The target is a PEP-utilising enzyme mobile domain-containing protein from an Acidimicrobiaceae bacterium.

Target sequence: MEQIGRGDPTYEFGTARGTWRRLEGPGDVLDLMDRGAEGIVAVIRDAGATFLSPIFDELAGVVCTGGTIRSHIGIVSREFRVPGVIAADLSSEPPDGTLVELDGATGTVTRIEP

Starting nanobody, numbered sequentially along the chain: QVQLQESGGGLVQAGGSLRLSCAASGTTFSINTFGWYRQAPGKEREFVATISRFGYPLYADSVKGRFTISRDNAKNTVYLQMNSLKPEDTAVYYCAVRLRGPPGKKYWGQGTQVTVSS

The predicted pose of the binder on its target:
Amino acid sequence: MEQIGRGDPTYEFGTARGTWRRLEGPGDVLDLMDRGAEGIVAVIRDAGATFLSPIFDELAGVVCTGGTIRSHIGIVSREFRVPGVIAADLSSEPPDGTLVELDGATGTVTRIEP
Amino acid sequence: QVQLQESGGGLVQAGGSLRLSCAASGTTFSINTFGWYRQAPGKEREFVATISRFGYPLYADSVKGRFTISRDNAKNTVYLQMNSLKPEDTAVYYCAVRLRGPPGKKYWGQGTQVTVSS
């Protein structure tokens, strides 16, 4: 297991696992709107982003490299009980599809090896 | 059986407005995300707007500020209010729903024609 980043947990969610998926805007979520987002850890830059709205409550988690826990993503994470790590400082970024774990106590993001 | 029935299409002059409706049956309306898509002749179907089960909308850039998606859970109906219509908005408009839970399957309505004359 390899730690790839750390940020502020949006609430105390214990741990959450999902597959890493980098999303930059509405175009990137079209596929997820069709297939669903269960098991996905969405990774975004903009803590004010609203483009996740169609699939947000299906996500296994969200990692955001900007903002604070008071930002839009932090608010909706707590409202819908979707595990979140915000203001994340990523030391590395794995390819999409990589299994990761979010820790709601420490705010760590860890790559999980099979 | 999930069924979606669109209505409210028609012919309108540029600058005009139309309100599309999508009546849904055969599923629990309140837990599902609904969307509007459109397909112009000779083009691929494109995303227009979506609304989450909690009422959070998302719009394509080309319609932002002009179109409003809404839902009425009591009537099992999704709406698309289209204002300031342009000839470029001419298309068949489709309502769609993706059911929550595995397997998440997407269903489409039959479509309603919107024609915006210059």
């Amino acid at each position: 297991m390899e730690q790839i980043g750390r940020g502020d947990p949006t609430y105390e969610f214990g741990t959450a696992r999902g597959t890493w998926r980098r999303l930059e805007g509405p175009g990137d979520v079209l596929d997820l709107m069709d297939r669903g987002a269960e098991g996905i850890v969405a990774v975004i830059r903009d803590a004010g982003a609203t483009f996740l709205s169609p699939i947000f409550d299906e996500l296994a988690g969200v990692v955001c490299t900007g903002g604070t826990i008071r930002s839009h993503i932090g608010i909706v994470s707590r409202e819908f009980r979707v595990p979140g790590v915000i203001a994340a400082d990523l030391s590395s970024e794995p390819p999409d599809g990589t299994l990761v774990e979010l820790d709601g106590a420490t705010g760590t993001v860890t790559r999980i090896e099979p | 059986q999930v069924q979606l029935q669109e209505s409210g299409g028609g012919l309108v002059q540029a600058g005009g407005s139309l309100r599309l409706s999508c009546a849904a049956s055969g599923t629990t309306f309140s837990i599902n995300t609904f969307g509007w898509y459109r397909q112009a002749p000779g083009k691929e179907r494109e995303f227009v707007a979506t609304i989450s089960r909690f009422g959070y909308p998302l719009y394509a850039d080309s319609v932002k500020g002009r179109f409003t998606i809404s839902r009425d859970n009591a009537k099992n109906t999704v709406y698309l209010q289209m204002n300031s219509l342009k000839p470029e908005d001419t298309a068949v408009y489709y309502c769609a729903v993706r059911l929550r839970g595995p397997p998440g399957k997407k269903y489409w309505g039959q479509g309603t024609q919107v024609t915006v004359s210059s």

All structures and outcomes here are computed predictions, and none has been confirmed by experiment.

The starting binder has no reliable pose, so its CDR2 residue Ser52 has no known partners. Is changing serine 52 to phenylalanine predicted to make it bind more or less avidly?

Less avidly. The variant also lacks a reliable pose, so contacts cannot explain the drop. The starting design remains the incumbent, the best so far.

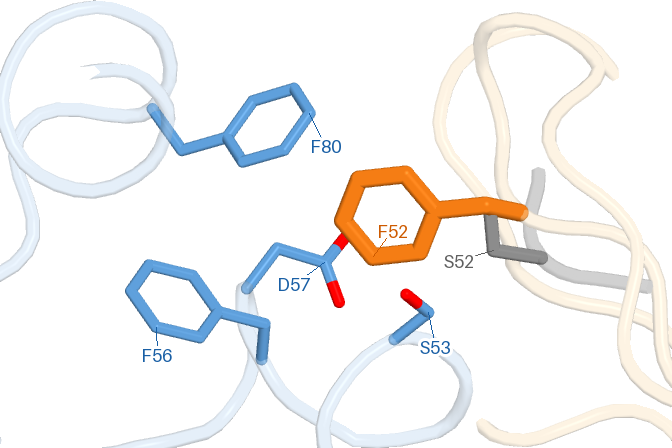
Serine 52 to phenylalanine near target Ser53, Phe56, Asp57 and Phe80, with the old side chain gray, the new one orange and target residues blue. Dashes in these pictures mark polar contacts in a single prediction; the text goes by what most predictions agree on, which may be fewer bonds.

The binder's Pro102, in CDR3, likewise has no established contacts. How would you rate proline 102 to leucine for predicted binding?

Neutral, most likely. Trading a rigid ring for a flexible, greasy side chain leaves the pose unresolved, and the edit is not kept.

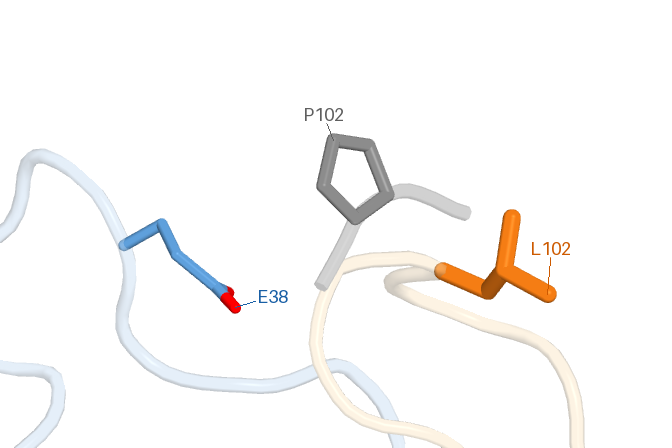
Proline 102 to leucine near target Glu38.

Which way does predicted affinity move with serine 52 to asparagine plus glycine 104 to asparagine, at CDR2 and CDR3 positions with no defined partners?

Upward, and this variant becomes the incumbent. A pose emerges in which Asn52 hydrogen-bonds to the backbone of target Ser53, while Asn104 rests against target Arg35 and hydrogen-bonds to target Glu38. Amides both donate and accept hydrogen bonds, which may help anchor the loops, though neither edit can take sole credit.

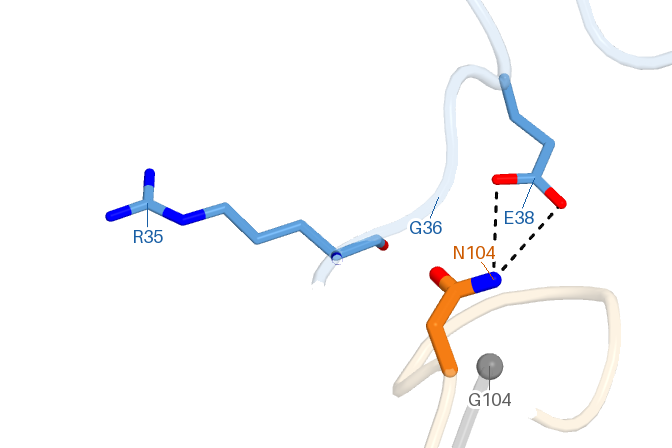
Glycine 104 to asparagine near target Arg35, Gly36 and Glu38.

The binder's Leu58, in CDR2, touches target Pro54. In CDR3, Arg98 lies along target Met33 through Gly36, hydrogen-bonds to the Met33 backbone and pairs with target Glu58, while Arg100 forms a salt bridge with target Asp57. If only predicted improvements qualify, does a variant combining leucine 58 to serine, arginine 98 to leucine and arginine 100 to methionine make the cut?

It does not; predicted binding falls sharply, and no dependable pose remains. Removing two positive charges beside acidic residues is a plausible cause, but the three edits cannot be separated.

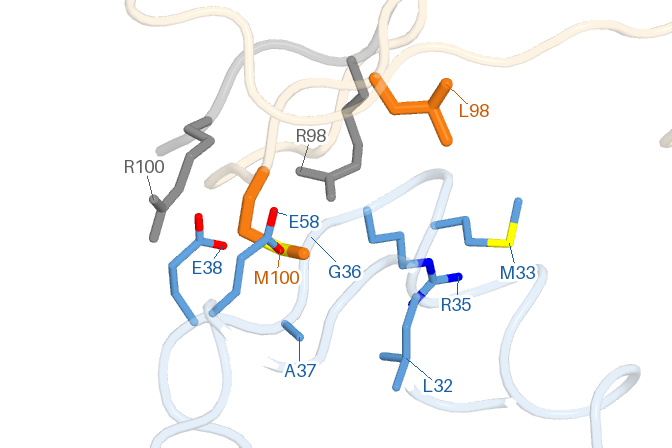
Arginine 98 to leucine and arginine 100 to methionine, laid onto the earlier pose near target Met33, Arg35 and Glu58.

Is there any predicted benefit from arginine 98 to isoleucine alone, replacing the side chain that reaches target Met33 through Gly36 and Glu58?

Yes, and this is the new incumbent. Ile98 touches only target Met33, and the binder's Asn104 gains a hydrogen bond to that residue's backbone. The binder loses contacts from Phe47 to target Met33, Arg53 to target Asp57 and Gly101 to target Glu38. Nonpolar contact with methionine and more room for Asn104 may compensate, though the contacts do not clearly explain the gain.

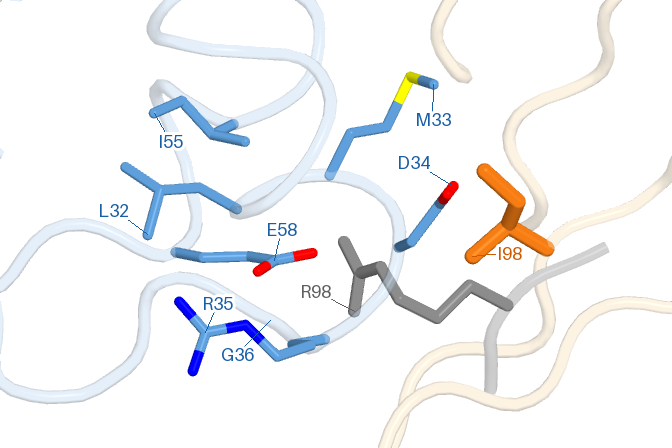
Arginine 98 to isoleucine near target Met33, Asp34 and Glu58.

The binder's Arg53, in CDR2, and Arg100 both form salt bridges with target Asp57. Arg100 also bonds to its backbone and touches target Glu58, while Ile98 meets target Met33. Is a variant with arginine 53 to histidine, isoleucine 98 to asparagine and arginine 100 to histidine expected to bind more or less avidly than the incumbent?

Far less avidly, with no trustworthy pose. Histidine is shorter than arginine and mostly uncharged, so it probably cannot sustain the salt bridges. The polar residue at 98 may contribute too.

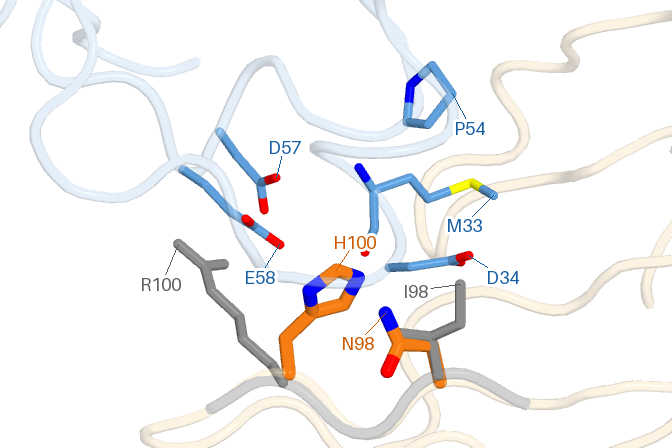
Arginine 100 to histidine and isoleucine 98 to asparagine, laid onto the earlier pose near target Met33, Asp57 and Glu58.

The binder's Phe54, in CDR2, contacts target Asp57 and Phe80, and Arg100 holds target Asp57. Asn104 lies against target Arg35 and Gly36, hydrogen-bonding to target Glu58 and the Met33 backbone. How would you rate phenylalanine 54 to asparagine, arginine 100 to histidine and asparagine 104 to glycine together?

Very harmful to binding, most likely. The model can no longer place the binder. An aromatic contact, a charge and an amide vanish together, so the blame cannot be assigned.

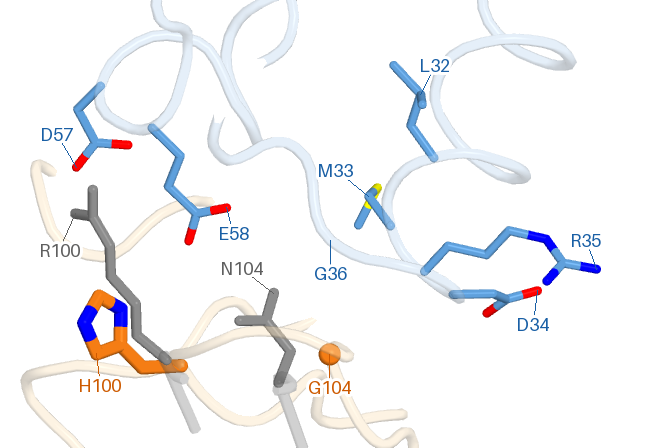
Asparagine 104 to glycine and arginine 100 to histidine near target Met33, Arg35, Asp57 and Glu58.

In which direction do phenylalanine 54 to leucine and asparagine 104 to serine shift predicted affinity, given that the old residues contact target Asp57 and Phe80, and target Met33, Arg35, Gly36 and Glu58, respectively?

Downward. Leu54 keeps both partners, but Ser104 only grazes target Asp34 and Arg35. The binder's Arg100 gives up its bonds to target Asp57 and turns toward target Met33, Gly36 and Glu58. Serine is probably too short to reproduce the amide's hydrogen bonds.

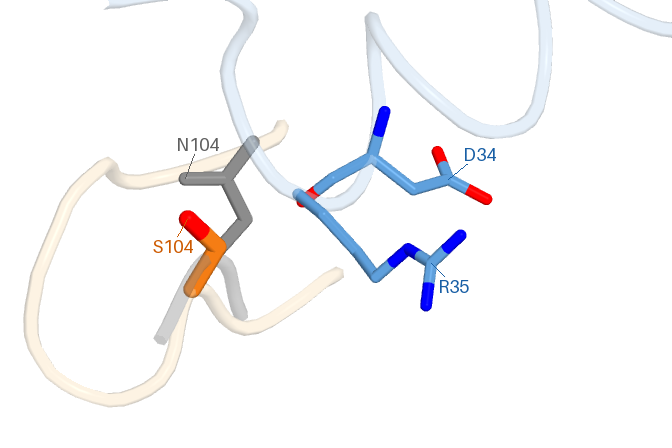
Asparagine 104 to serine near target Asp34 and Arg35, with the old binder laid onto the new pose.

Does asparagine 104 to tyrosine, replacing the amide that bonds to target Met33 and Glu58, qualify as a predicted improvement?

No; modelled binding drops steeply and the pose becomes uncertain. Tyrosine can form hydrogen bonds, but its bulky ring probably puts the hydroxyl in the wrong place.

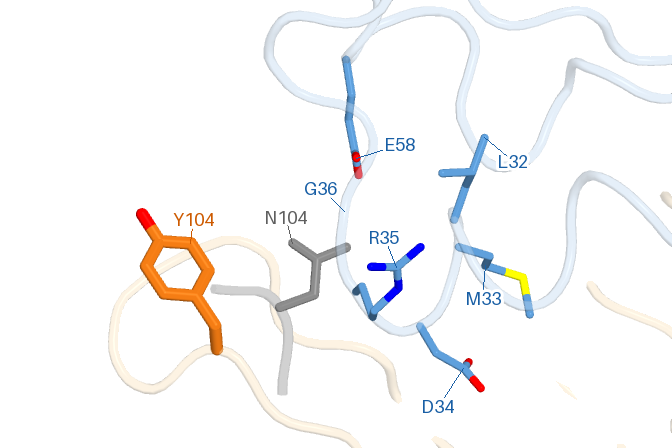
Asparagine 104 to tyrosine, laid onto the earlier pose near target Met33, Arg35, Gly36 and Glu58.

The backbone of the binder's Pro57, in CDR2, hydrogen-bonds to target Ser53, and Asn104 bonds to target Met33 and Glu58. Is any binding benefit expected from proline 57 to alanine with asparagine 104 to glycine?

None. The pair is a serious predicted liability and yields no settled pose. Alanine could keep a backbone bond, but both edits add flexibility, and glycine has no side chain to replace the amide.

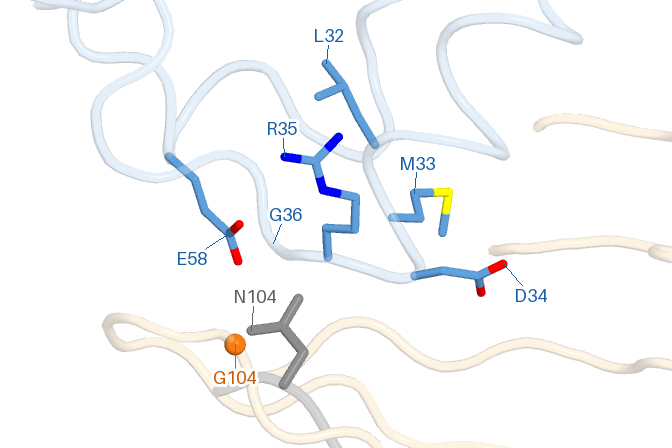
Asparagine 104 to glycine near target Met33, Arg35, Gly36 and Glu58.

The binder's Thr28, in CDR1, has no lasting target contact, whereas Asn104 bonds to target Met33 and Glu58. Should threonine 28 to isoleucine with asparagine 104 to serine bind more or less avidly in the model?

Less avidly. Ile28 finds no steady partner either, and Ser104 merely brushes target Asp34, Arg35 and Gly36. The binder's Arg100 again leaves target Asp57 for Met33 and Glu58. The same rearrangement in both serine variants points to position 104 as the likely cause.

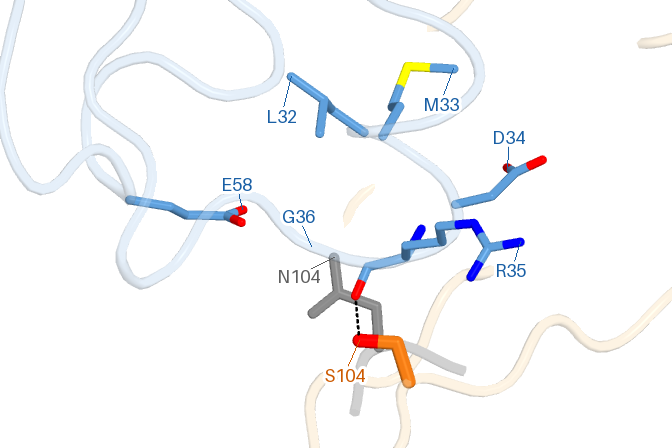
Asparagine 104 to serine near target Asp34, Arg35 and Gly36.

How would you rate asparagine 104 to glycine by itself, at the position touching target Met33, Arg35, Gly36 and Glu58?

Very harmful to predicted binding, leaving no credible pose. This edit alone could account for the earlier large losses in variants containing it. Set beside serine and tyrosine, it suggests that the position needs both the size and the hydrogen bonding of asparagine.

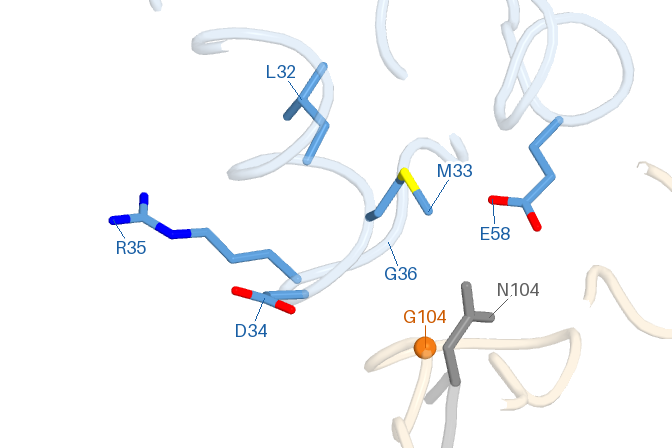
Asparagine 104 to glycine near target Met33, Gly36 and Glu58.

The binder's Arg100 grips target Asp57 through its side chain and backbone and leans on target Glu58. Where does arginine 100 to tyrosine send predicted affinity?

Steeply downward, and the binder has no stable placement. A neutral ring is probably a poor substitute for a long, positive side chain beside two acidic residues.

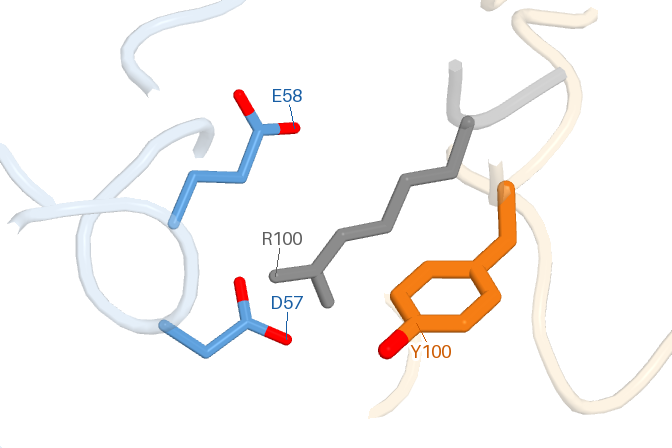
Arginine 100 to tyrosine, laid onto the earlier pose near target Asp57 and Glu58.

The binder's Thr50, in CDR2, and Ile98 both touch target Met33, while Phe54 meets target Asp57 and Phe80. Does combining threonine 50 to serine, phenylalanine 54 to leucine and isoleucine 98 to arginine qualify as a predicted improvement?

It qualifies by a wide margin and becomes the incumbent. Ser50 only skims target Met33 and Pro54, and Leu54 settles against target Glu79 and Phe80. Arg98 bonds to the backbone of target Met33, touches target Asp34 and pairs with target Glu58.

Elsewhere, the binder's Thr33, Phe47 and Arg53 gain contacts with target Pro54, Met33 and Phe80, respectively. Arg100 loses its salt bridge, and Asn104 its bond to target Met33. Since isoleucine beat arginine at 98 earlier, the preference may depend on context, with smaller CDR2 side chains perhaps letting the binder seat differently. No single edit can be credited.

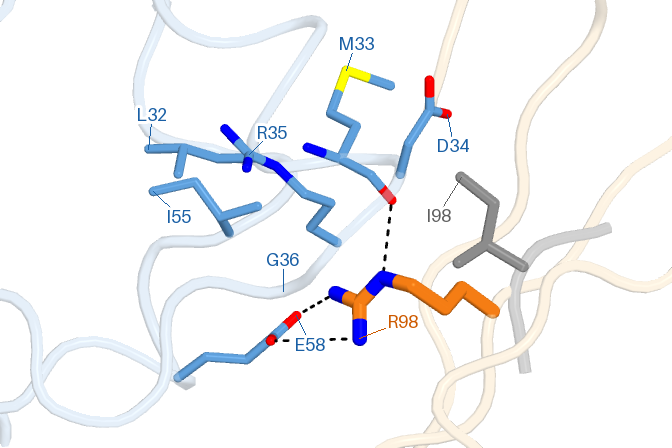
Isoleucine 98 to arginine near target Met33, Asp34 and Glu58.

The binder's Thr33, in CDR1, now rests on target Pro54. Arg98 engages target Met33, Asp34 and Glu58, and Arg100 touches target Glu58 and bonds to the Asp57 backbone. Is there any predicted benefit from threonine 33 to serine, arginine 98 to asparagine and arginine 100 to serine?

None; they are a major liability in the model, which finds no convincing pose. Short, neutral side chains probably cannot replace the arginines' reach and charge, though the lost threonine methyl may also matter.

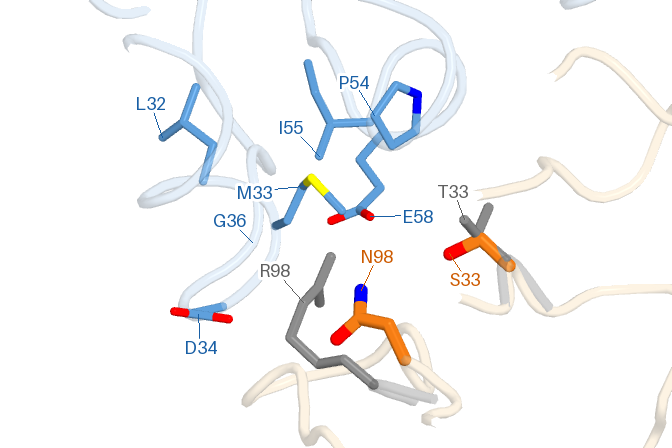
Arginine 98 to asparagine and threonine 33 to serine, laid onto the earlier pose near target Met33, Pro54 and Glu58.

The binder's Leu58 contacts target Phe51 and Pro54, while Arg98 and Arg100 engage the target around Met33, Asp57 and Glu58. With leucine 58 to isoleucine, arginine 98 to isoleucine and arginine 100 to leucine, is binding predicted to be more or less avid?

Much less avid. The binder adopts a different pose, with Ile58 touching only target Pro54, Ile98 against target Asp57 and Glu58, and Leu100 against target Phe80 and Arg81. Hydrocarbon side chains cannot pair with the acidic patch, which may explain the displacement.

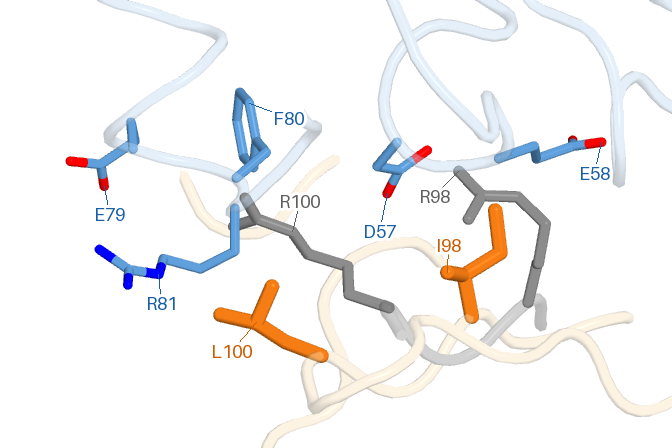
Arginine 98 to isoleucine and arginine 100 to leucine near target Asp57, Glu58, Phe80 and Arg81, with the old binder laid onto the new pose.

The binder's Tyr56, in CDR2, nestles against the target's helical His72, Val76, Glu79 and Phe80 and hydrogen-bonds to Glu79. How would you rate tyrosine 56 to alanine?

Severely harmful to binding, most likely. Ala56 makes only a glancing contact with target Ser53. A new hydrogen bond from binder Thr33 to the backbone of target Pro54 and a restored salt bridge from Arg100 to target Asp57 do not compensate. The ring probably covers a largely nonpolar patch while its hydroxyl serves the acidic edge.

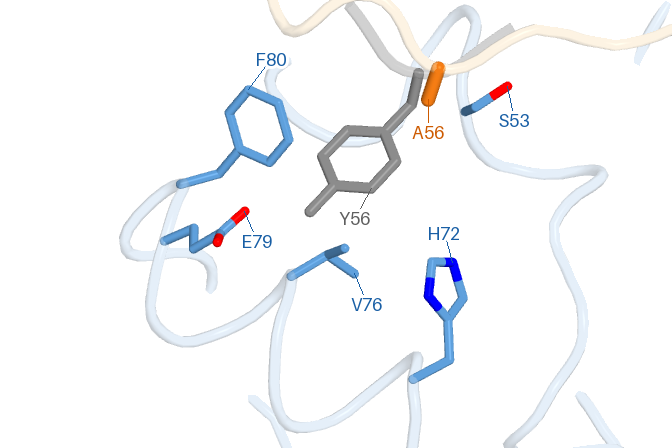
Tyrosine 56 to alanine near target Ser53, His72, Val76, Glu79 and Phe80.

Which way does predicted affinity go with tyrosine 56 to glutamine and leucine 58 to glycine, replacing the binder's contacts with that helical patch and with target Phe51 and Pro54?

Downward, though less steeply than with alanine at 56. The pose shifts, with Gln56 against target Ser53 and Gly58 scarcely reaching target Met33 and Pro54. The binder's Thr33 trades target Pro54 for a hydrogen bond to target Glu58, and its Tyr37 bonds to target Asp34. Asn52 and Arg53 lose their packing against target Ser53 and Phe80. The new polar contacts may partly offset the missing hydrophobic ones.

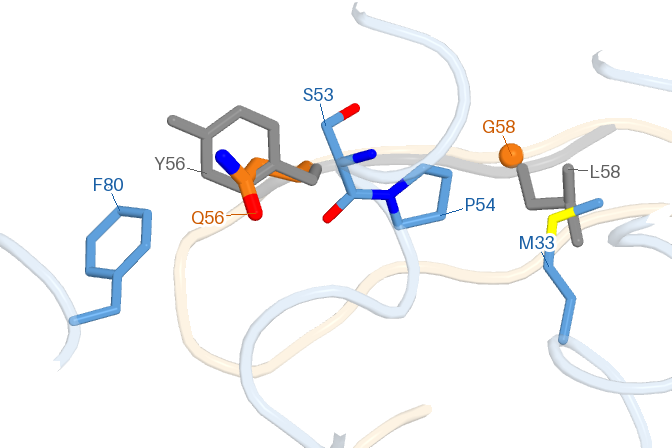
Tyrosine 56 to glutamine and leucine 58 to glycine near target Met33, Ser53, Pro54 and Phe80, with the old binder laid onto the new pose.

The binder's Ser50 lightly touches target Met33 and Pro54, and Leu54 lies against target Glu79 and Phe80. Does serine 50 to arginine with leucine 54 to isoleucine qualify as a predicted improvement?

No; expected binding falls heavily and no reliable pose survives. A long, charged arginine may crowd a tight, nonpolar spot, although isoleucine's different branching could contribute.

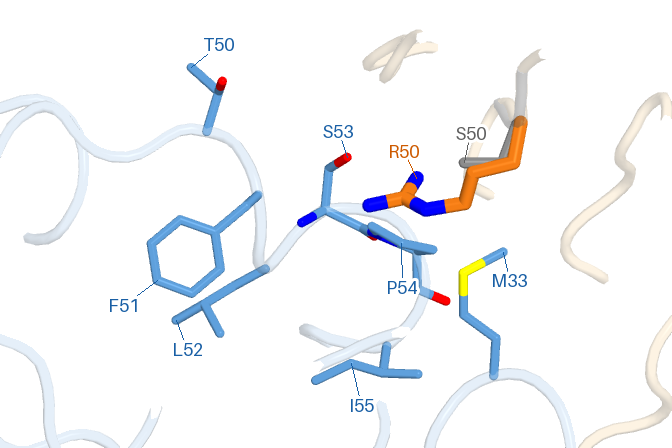
Serine 50 to arginine, laid onto the earlier pose near target Met33, Phe51, Pro54 and Ile55.

The best design is therefore the incumbent carrying threonine 50 to serine, serine 52 to asparagine, phenylalanine 54 to leucine and glycine 104 to asparagine, with its original Arg98 restored. It has a confidently modelled interface and is predicted to bind far better than the start.

Final sequence: QVQLQESGGGLVQAGGSLRLSCAASGTTFSINTFGWYRQAPGKEREFVASINRLGYPLYADSVKGRFTISRDNAKNTVYLQMNSLKPEDTAVYYCAVRLRGPPNKKYWGQGTQVTVSS

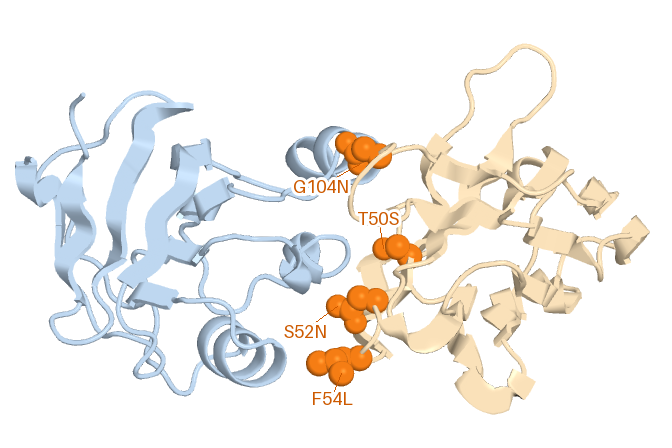
The whole final complex, with the target pale blue, the binder pale orange and side chains that differ from the start as orange spheres.

Against this target, the predictions favor a binder that covers the nonpolar patches with CDR2 and meets the acidic ones mainly with CDR3. Single edits give the clearest support to three binder positions. Position 56 wants tyrosine against target His72, Val76, Glu79 and Phe80. Position 100 wants arginine beside target Asp57 and Glu58. Position 104 wants asparagine, which in the final model bonds to the backbone of target Arg35.

The supporting contacts are less individually tested. Binder Leu54 covers target Phe80, Leu58 and Thr33 meet target Pro54, and the framework's Phe47 lies against target Leu30 and Met33. Binder Asn52 and the Pro57 backbone hydrogen-bond to target Ser53. Binder Arg53, Arg98 and Lys106 pair with target Asp57, Glu58 and Asp34, respectively, although isoleucine also served at 98 in an earlier context.

The predictions argue against shrinking binder Tyr56, removing the charge at 100, and putting glycine, serine or tyrosine at 104. They also disfavor phenylalanine at 52 and, more tentatively, a large charged side chain at 50.